# What a DUF3168 protein asks of a small binder

The target is a DUF3168 domain-containing protein from Pseudomonadota.

Target sequence: MTLESKLKALLGPLVGGRAYPDVTPDKPEFPLIVYQGAGGQERWYVEGKRREKRHQRLQVFVWATTRAHASSIADQIGTALCESDFPAVEPYGSPTSLYEEAIKKYGTRQDFGIWHLP

Starting binder, the first working design: SDKEVAVIFLTTQRSMVEENPDFTADEFMKVSEQFLKNTNLSPSVKKMLKREMGKILKKLEARQ

Modelled complex:
């Protein structure tokens, strides 16, 4: 199972299946989650076995029609990822609140370090 | 709306650039090309998007 497929399986239930890698579909419905990885980080070994585990930095956004709903989903994301069967998950700080005036949507952003088995 | 799609995309990329020093111009161009290929945007939204993407790319190239 790919990292993206596993993330969709973990996050989708929180938002009625509206969890997307990188970009939303046309005419998005809310609430939704967008998650995107950044490459270029040096990979960390677990138990000295480089090929079995990989590290991915992940940026996770929530967009919702109310502040309360966005915050609730953000808390559930942290729980879902940290309680998952990924070898290790590191939240980088607390969720940061966002508001996009141009579209009148409330959001959150939180980054995670995810160790996963390819 | 197509404006919502474009604004969410730009916010996501700007945050990636601002918070992740290892995010590269190549990674940005890859996700941006897929976005433009797969997203049906009006001409005015597409023009704004391409202008803002150019600014992001310039910033990424300057820091490499």
């Amino acid at each position: 199972m790919t990292l993206e497929s596993k993330l969709k399986a973990l996050l989708g239930p929180l938002v009625g299946g509206r969890a997307y890698p990188d970009v939303t579909p046309d005419k998005p419905e809310f609430p939704l989650i967008v998650y995107q990885g950044a490459g270029g980080q040096e990979r960390w070994y677990v138990e000295g076995k480089r090929r079995e585990k990989r590290h991915q930095r992940l940026q996770v956004f929530v967009w919702a029609t109310t502040r309360a709903h966005a915050s609730s989903i953000a808390d559930q994301i942290g729980t879902a990822l940290c309680e998952s069967d990924f070898p290790a998950v590191e939240p980088y700080g607390s969720p940061t609140s966002l508001y996009e005036e141009a579209i009148k949507k409330y959001g959150t952003r939180q980054d995670f370090g995810i160790w996963h088995l390819p | 709306s197509d404006k919502e799609v474009a604004v969410i995309f730009l916010t996501t990329q700007r945050s990636m650039v601002e918070e992740n020093p290892d995010f590269t111009a190549d990674e940005f161009m890859k996700v941006s090309e897929q976005f433009l290929k797969n997203t049906n945007l009006s001409p005015s939204v597409k023009k704004m998007l391409k202008r803002e993407m150019g600014k992001i790319l310039k910033k990424l190239e300057a820091r490499q």

Every structure here is a computed model, and every verdict on binding is calculated from such models; nothing has been measured.

## Helix 1 and the loop that follows it

What happens when two polar side chains on the binder's helix 1 are replaced, E4Q and T11V?

Together they are expected to make almost no difference, so the working design keeps E4 and T11. E4 touches the target's P28, F30 and I103 and forms a salt bridge with K105; Q4 keeps only I103. T11 rests against W63 and hydrogen-bonds to E100. V11 gives up that bond but touches F61, W63 and E100. The gains at one position may offset the losses at the other, though the pair cannot be separated.

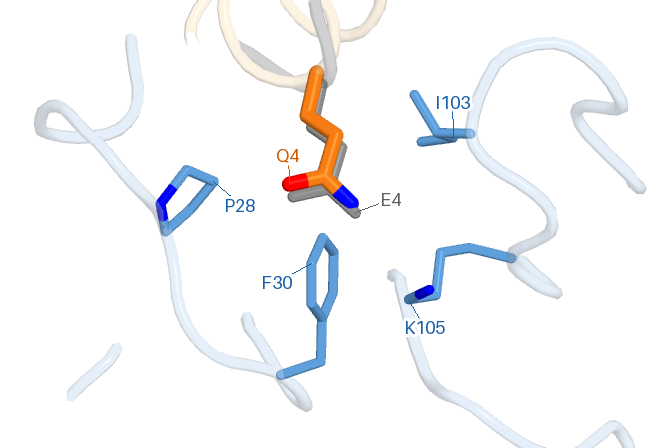
E4Q near the target's P28, F30, I103 and K105, with the old side chain in gray, the new one in orange and the target in blue. Here and below, any dashes link polar atoms that lie close in one sampled model; the text goes by what most predictions agree on, which may be fewer bonds.

The next round moves to the binder's loop after helix 1. How does the working design respond to N20A and D22E?

This pair is expected to help, and both changes are carried forward. N20 contacts the target's A38 and R57 and hydrogen-bonds to R57; A20 keeps only a touch on R57. D22 just grazes G39 and G40, whereas E22 lies against A38, G39 and R57 and forms a salt bridge with R57. A likely reason is that glutamate, one carbon longer than aspartate, brings its negative charge within reach of the arginine.

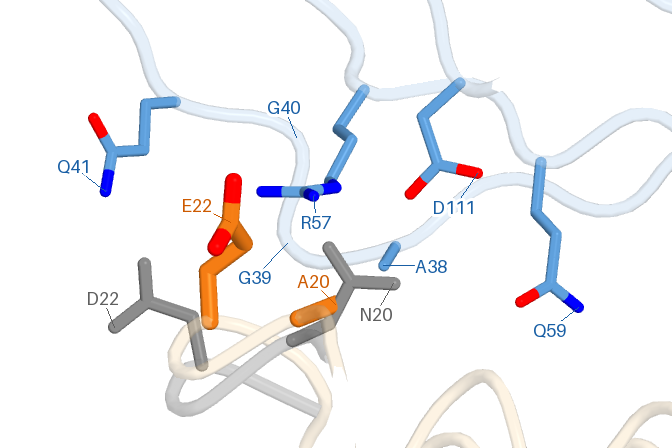
D22E and N20A, with the target's A38, G39, G40 and R57 among the residues drawn.

Three changes now come at once: V7K on helix 1, E22Q in the loop just discussed, and T39N in the loop near the end of the binder. What do they do together?

The set is expected to hurt, and none of it is kept. V7 sits against the target's E100, A102 and I103, while K7 holds only A102. Q22 still touches A38, G39 and R57 and gains a hydrogen bond to A38's backbone, but its salt bridge with R57 is gone. N39 does the opposite of losing ground, adding hydrogen bonds to the backbones of T24 and D26. Swapping greasy valine for charged lysine beside I103 is a plausible cause, but no single change can be blamed.

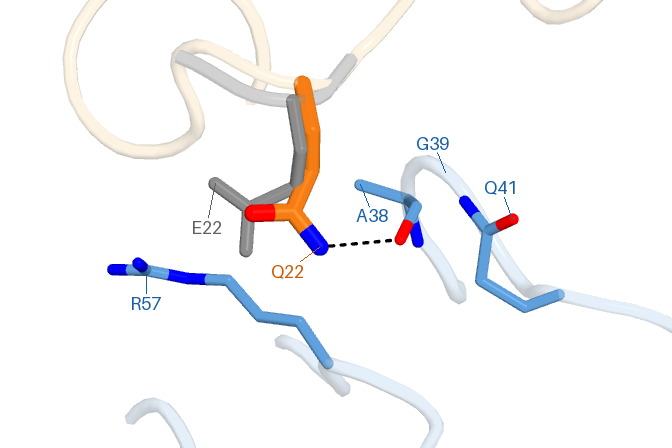
E22Q beside the target's A38, G39, Q41 and R57.

Back on helix 1, what do K3I and M16W do, one near the start of the helix and one further along?

They are expected to hurt, so K3 and M16 stay. I3 loses K3's contact with the target's A102. W16 reaches more of the target than M16 did, adding G37 and R57 to Q36, A38 and Q59, yet its backbone hydrogen bond to Q59 disappears. Neighboring T12 loses its own backbone bond to Q59 as well. Tryptophan may simply be too bulky to sit here without disturbing the helix around it.

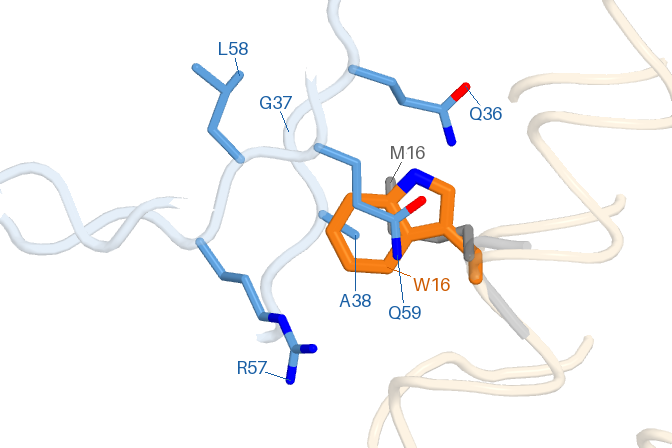
M16W against the target's Q36, G37, A38, R57 and Q59.

## The second loop and helix 2

T39 lies in the binder's later loop, at the rim of the target's D26. What does the small trim T39S bring?

It is expected to help, and S39 joins the working design. The contacts do not say why: both T39 and S39 only graze D26, and no other contact is seen to change. This is a single change, so the predicted gain belongs to it, but its cause stays open.

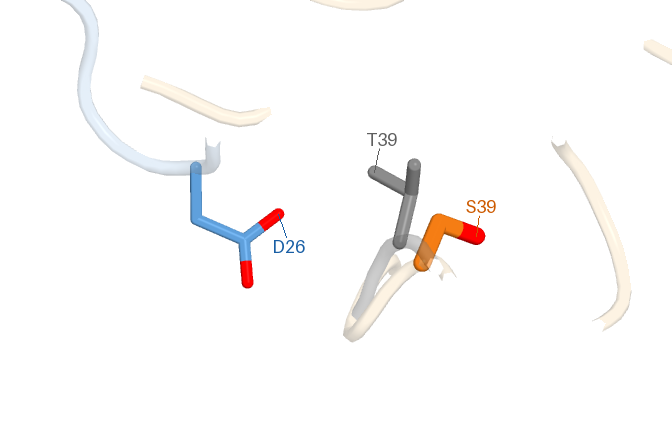
T39S near the target's D26.

Can the same loop take a large aromatic, S39W, while helix 2 exchanges a charged side chain for a greasy one, E27M?

This combination is expected to hurt badly, and it is dropped. E27 touches the target's A38 and hydrogen-bonds to the backbones of G39 and G40. For M27 and W39 the model gives no placement that can be trusted, so their new contacts cannot be read. Methionine is poorly suited to hydrogen bonding, which may cost the link to the glycines, but W39 could be equally responsible.

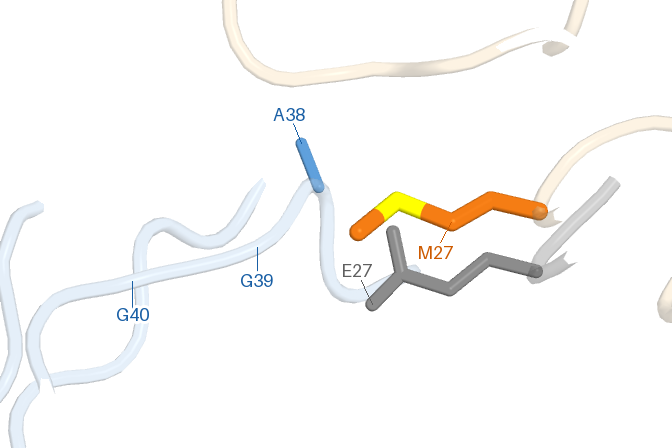
E27M beside the target's A38, G39 and G40.

## Helix 1 along the target's strands

The working design has T12 and E19 on helix 1, facing strands of the target. How does it fare with T12A and E19R?

The two are expected to help, and both are carried forward. A12 loses T12's contact with the target's Q36 but still touches F61 and keeps its backbone hydrogen bond to Q59. R19 is the surprise: E19 had a salt bridge with R109, and R19 places a like charge near that same arginine, though it still touches it and keeps a backbone bond to R57. These contacts do not explain a gain, and the two changes were never tried apart.

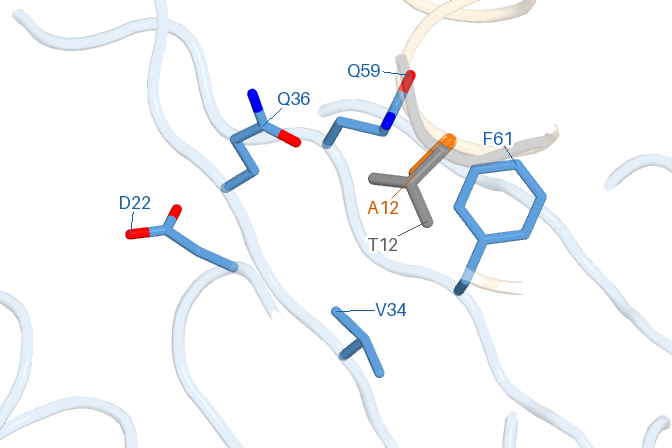
T12A near the target's V34, Q36, Q59 and F61, with D22 also drawn.

What if position 12 grows again, with A12V, while S15E puts a negative charge one turn along the helix?

The outcome is expected to be much worse, and the working design is unchanged. On paper little is lost at these sites: V12 keeps A12's contacts with the target's Q59 and F61, and E15 gains a salt bridge with R109 in place of S15's hydrogen bond. Elsewhere, T11 loses F61 and M16 loses G37. Those small losses hardly account for so large a drop, which is a warning that an added salt bridge does not guarantee a better design.

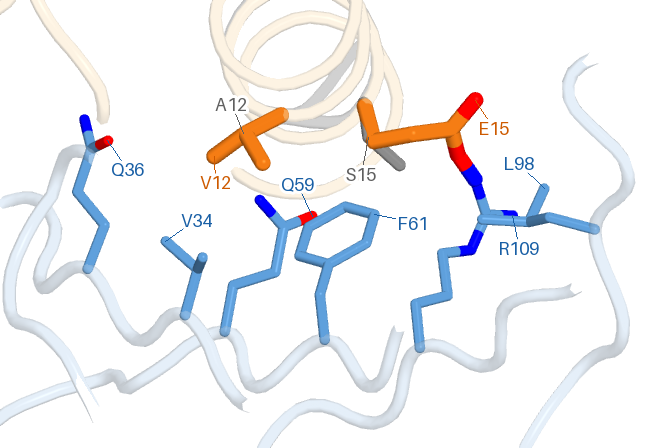
S15E and A12V, with the target's Q59, F61, L98 and R109 among the residues drawn.

How does the working design take two larger, greasier side chains, T11L on helix 1 and E22W in the loop?

They are expected to hurt badly, and T11 and E22 remain. L11 still touches the target's W63 and E100, but loses contact with F61 and the hydrogen bond to E100. W22 keeps A38 and R57 and bonds to A38's backbone, but E22's salt bridge with R57 is gone. Both sites lose a polar link, and this round alone cannot tell which matters more.

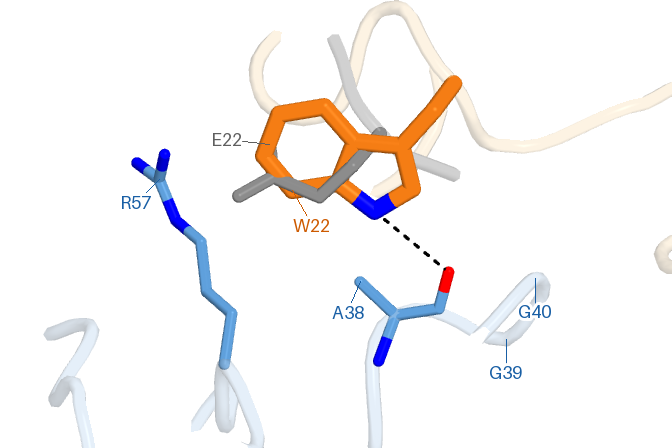
E22W by the target's A38, G39, G40 and R57.

## Helix 2 and the outer contacts

Q34 on helix 2 has no steady partner on the target. What does a positive charge there do, in Q34K?

Almost nothing, by prediction, so Q34 stays. K34 gains a good deal on paper: a salt bridge with the target's D22, contact with D22 and V23, and a hydrogen bond to P21's backbone. Meanwhile I8 on helix 1 loses I103. One possible reading is that a flexible, charged side chain at the edge gains little overall from such contacts.

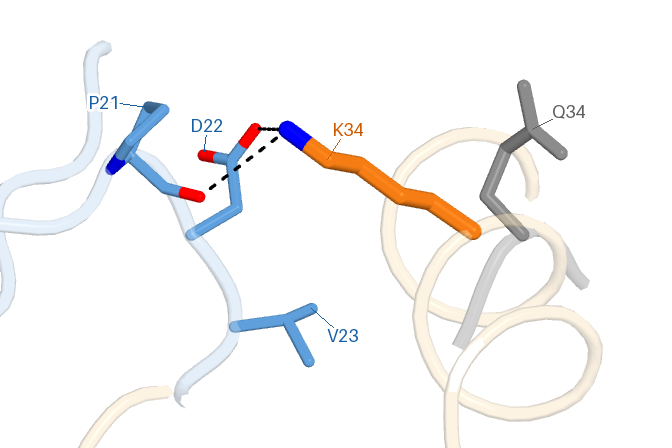
Q34K beside the target's P21, D22 and V23.

Now three positions change together: S1D at the binder's start, F9H on helix 1 and N40S in the later loop. Where does that leave the design?

It is expected to be hurt badly, and all three are set aside. D1 grazes the target's K27 and P28 just as S1 did, and S40 picks up a hydrogen bond to D26. F9, however, sits firmly against V23, while H9 only skims it. Histidine is more polar than phenylalanine and probably suits the greasy valine less well, though the trio leaves the blame unproven.

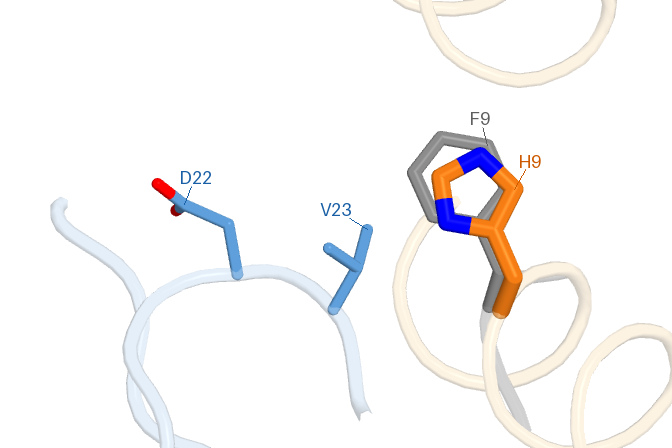
F9H near the target's D22 and V23.

What does E22W do when it is the only change?

On its own it is expected to hurt badly, so E22 stays, and the earlier pairing with T11L did not need the leucine to fail. This time W22 only brushes the target's A38, G39 and G40, and the salt bridge with R57 is lost. Nearby, A20 loses R57 and F23 loses A38. The bulk of tryptophan is the likely problem, since it appears to unsettle its neighbors too.

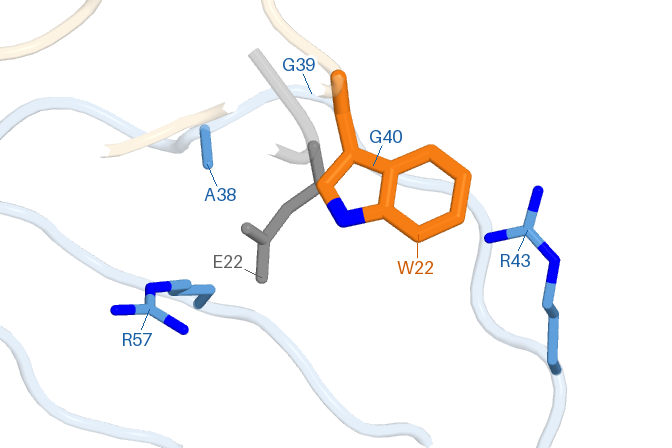
E22W beside the target's A38, G39, G40, R43 and R57.

## Side chains between the helices and the target

Three swaps arrive together: M16L on helix 1, and E27Q and F35L on helix 2. What do they do to the working design?

They are expected to help, and all three are carried forward. L16 keeps the target's Q36 and Q59, including the backbone hydrogen bond to Q59, but gives up G37 and A38. Q27 holds E27's contact with A38 and its bond to G39's backbone, so the negative charge is not needed for either. L35 rests against V23 as F35 did. Nothing here clearly explains the gain, and it cannot be assigned to one swap.

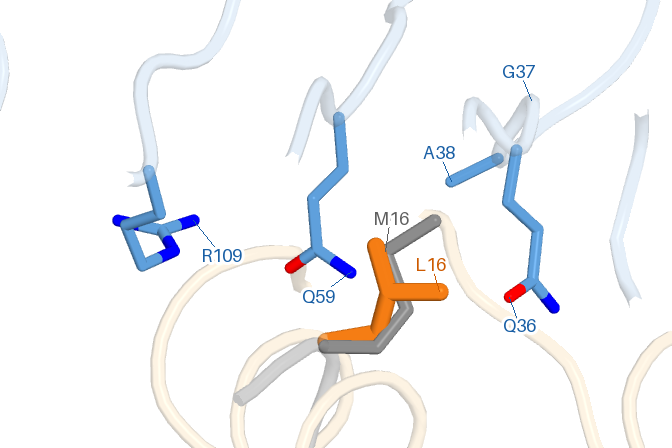
M16L against the target's Q36, G37, A38, Q59 and R109.

S15 sits on helix 1 near the target's R109. Does a longer polar side chain, S15Q, change the picture?

Hardly at all, by prediction, and S15 is retained. S15 hydrogen-bonds to Q59 and R109 and touches F61 and R109. Q15 loses both bonds but adds contact with L98. The extra reach may roughly make up for the lost bonds.

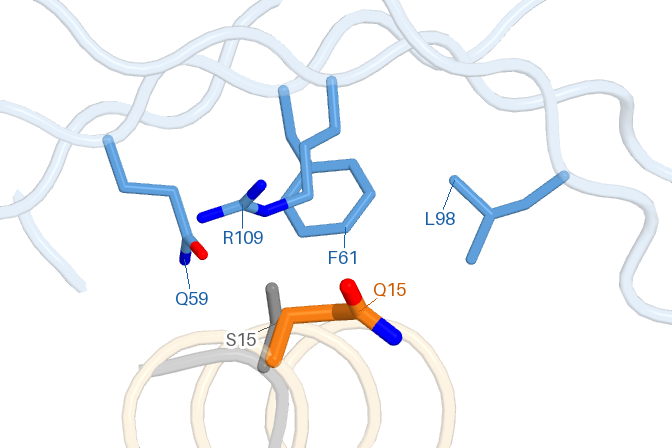
S15Q near the target's Q59, F61, L98 and R109.

What follows when two side chains shrink to alanine, S1A at the binder's start and L16A in helix 1?

The pair is expected to hurt, and neither is kept. A1 remains a marginal contact. A16 keeps the backbone hydrogen bond to the target's Q59, but its side chain no longer rests against Q36 or Q59. E22 also loses A38, R57 and a backbone bond with G39. Alanine is probably too small to fill the space that leucine occupies.

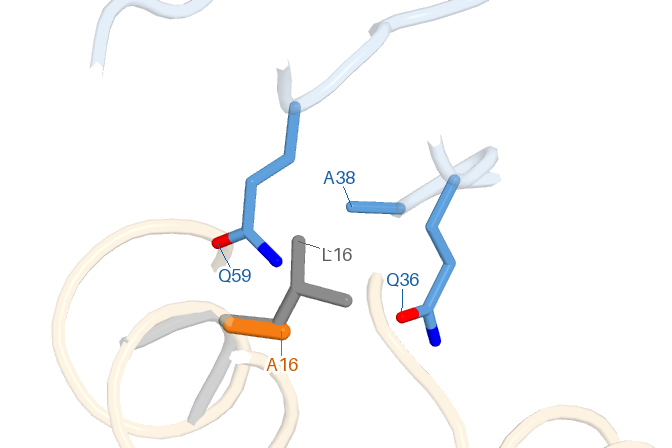
L16A beside the target's Q36, A38 and Q59.

With E4L and S15H, helix 1 trades a charge for a greasy side chain and a small polar group for a ring. What is the result?

No real change is expected, and the working design stands. L4 keeps the target's P28, F30 and I103 but loses the salt bridge with K105. H15 still touches F61 and R109 without S15's hydrogen bonds. Leucine's fit with the greasy residues may partly make up for the missing charge.

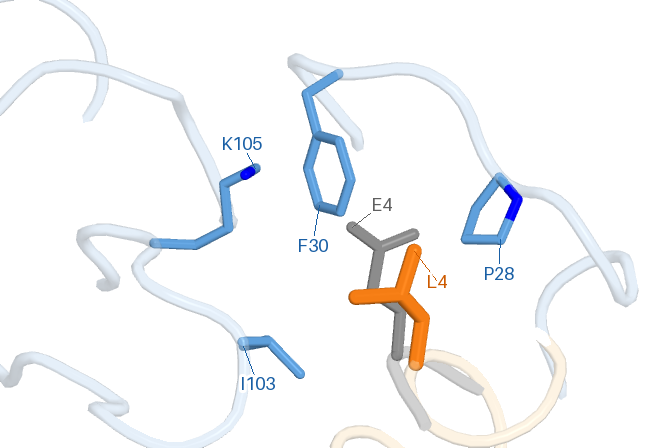
E4L near the target's P28, F30, I103 and K105.

Finally, what do two histidines do, E22H in the first loop and S39H in the second?

Together they are expected to leave binding about where it was, so E22 and S39 stay. H22 loses the salt bridge with the target's R57 and only skims A38, G39 and G40. H39, by contrast, touches V23, P25 and D26 and hydrogen-bonds to T24's backbone. Gains in one loop may be covering losses in the other.

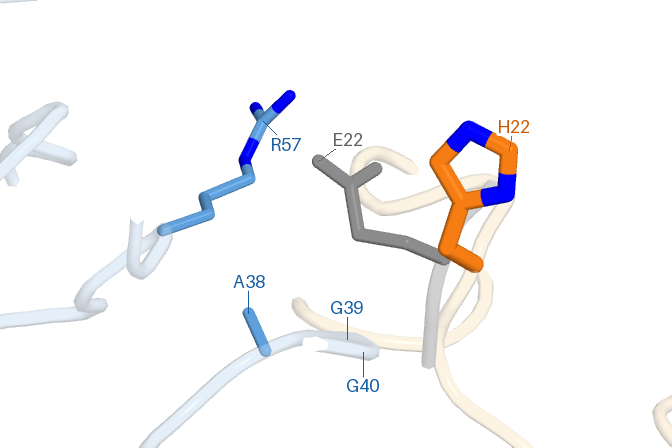
E22H beside the target's A38, G39, G40 and R57.

The best design overall is the one reached with M16L, E27Q and F35L. It is expected to bind far better than the starting design.

Final binder: SDKEVAVIFLTAQRSLVERAPEFTADQFMKVSEQLLKNSNLSPSVKKMLKREMGKILKKLEARQ

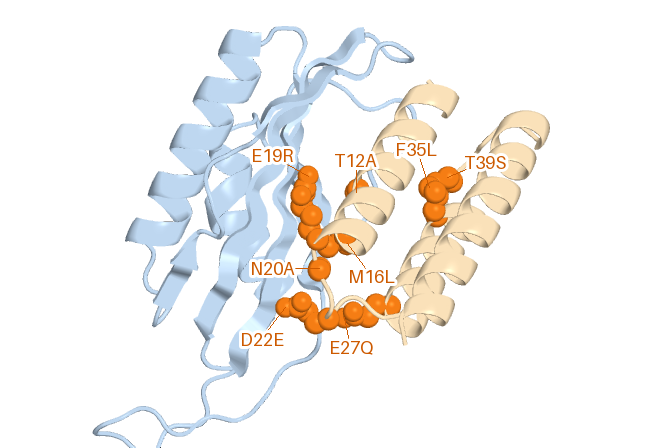
The whole final complex, with the target in pale blue, the binder in pale orange and the side chains that differ from the start as orange spheres.

## What this target wants from a binder

The predictions favor a helix 1 that lays greasy side chains over the target's own greasy patches: V7 and I8 around I103, F30 and W63, and F9 on V23. Polar or charged replacements at 7 and 9 appear only in sets expected to hurt, so that advice is reasonable but unproven. Position 4 is more forgiving: with glutamate, a salt bridge to K105 joins the greasy contacts, yet glutamine and leucine came out level in pairs.

Along the strands, position 16 favors a medium-sized greasy side chain. Leucine sits in the best design, while tryptophan and alanine each belong to pairs expected to hurt. Position 12 favors alanine, again with some doubt, and 15 can stay a small serine, since longer side chains there brought no predicted gain.

In the first loop, glutamate at 22 suits R57, and tryptophan is the clearest thing to avoid because it is expected to hurt badly even alone. On helix 2, position 27 wants a side chain that can hydrogen-bond to G39's backbone, with glutamine serving as well as glutamate for that contact. Leucine at 35 is enough to cover V23. At 39, serine is favored over threonine, for reasons the contacts do not show.

Above all, extra contacts or charges on paper are not enough; the predictions favor side chains that fit without disturbing their neighbors.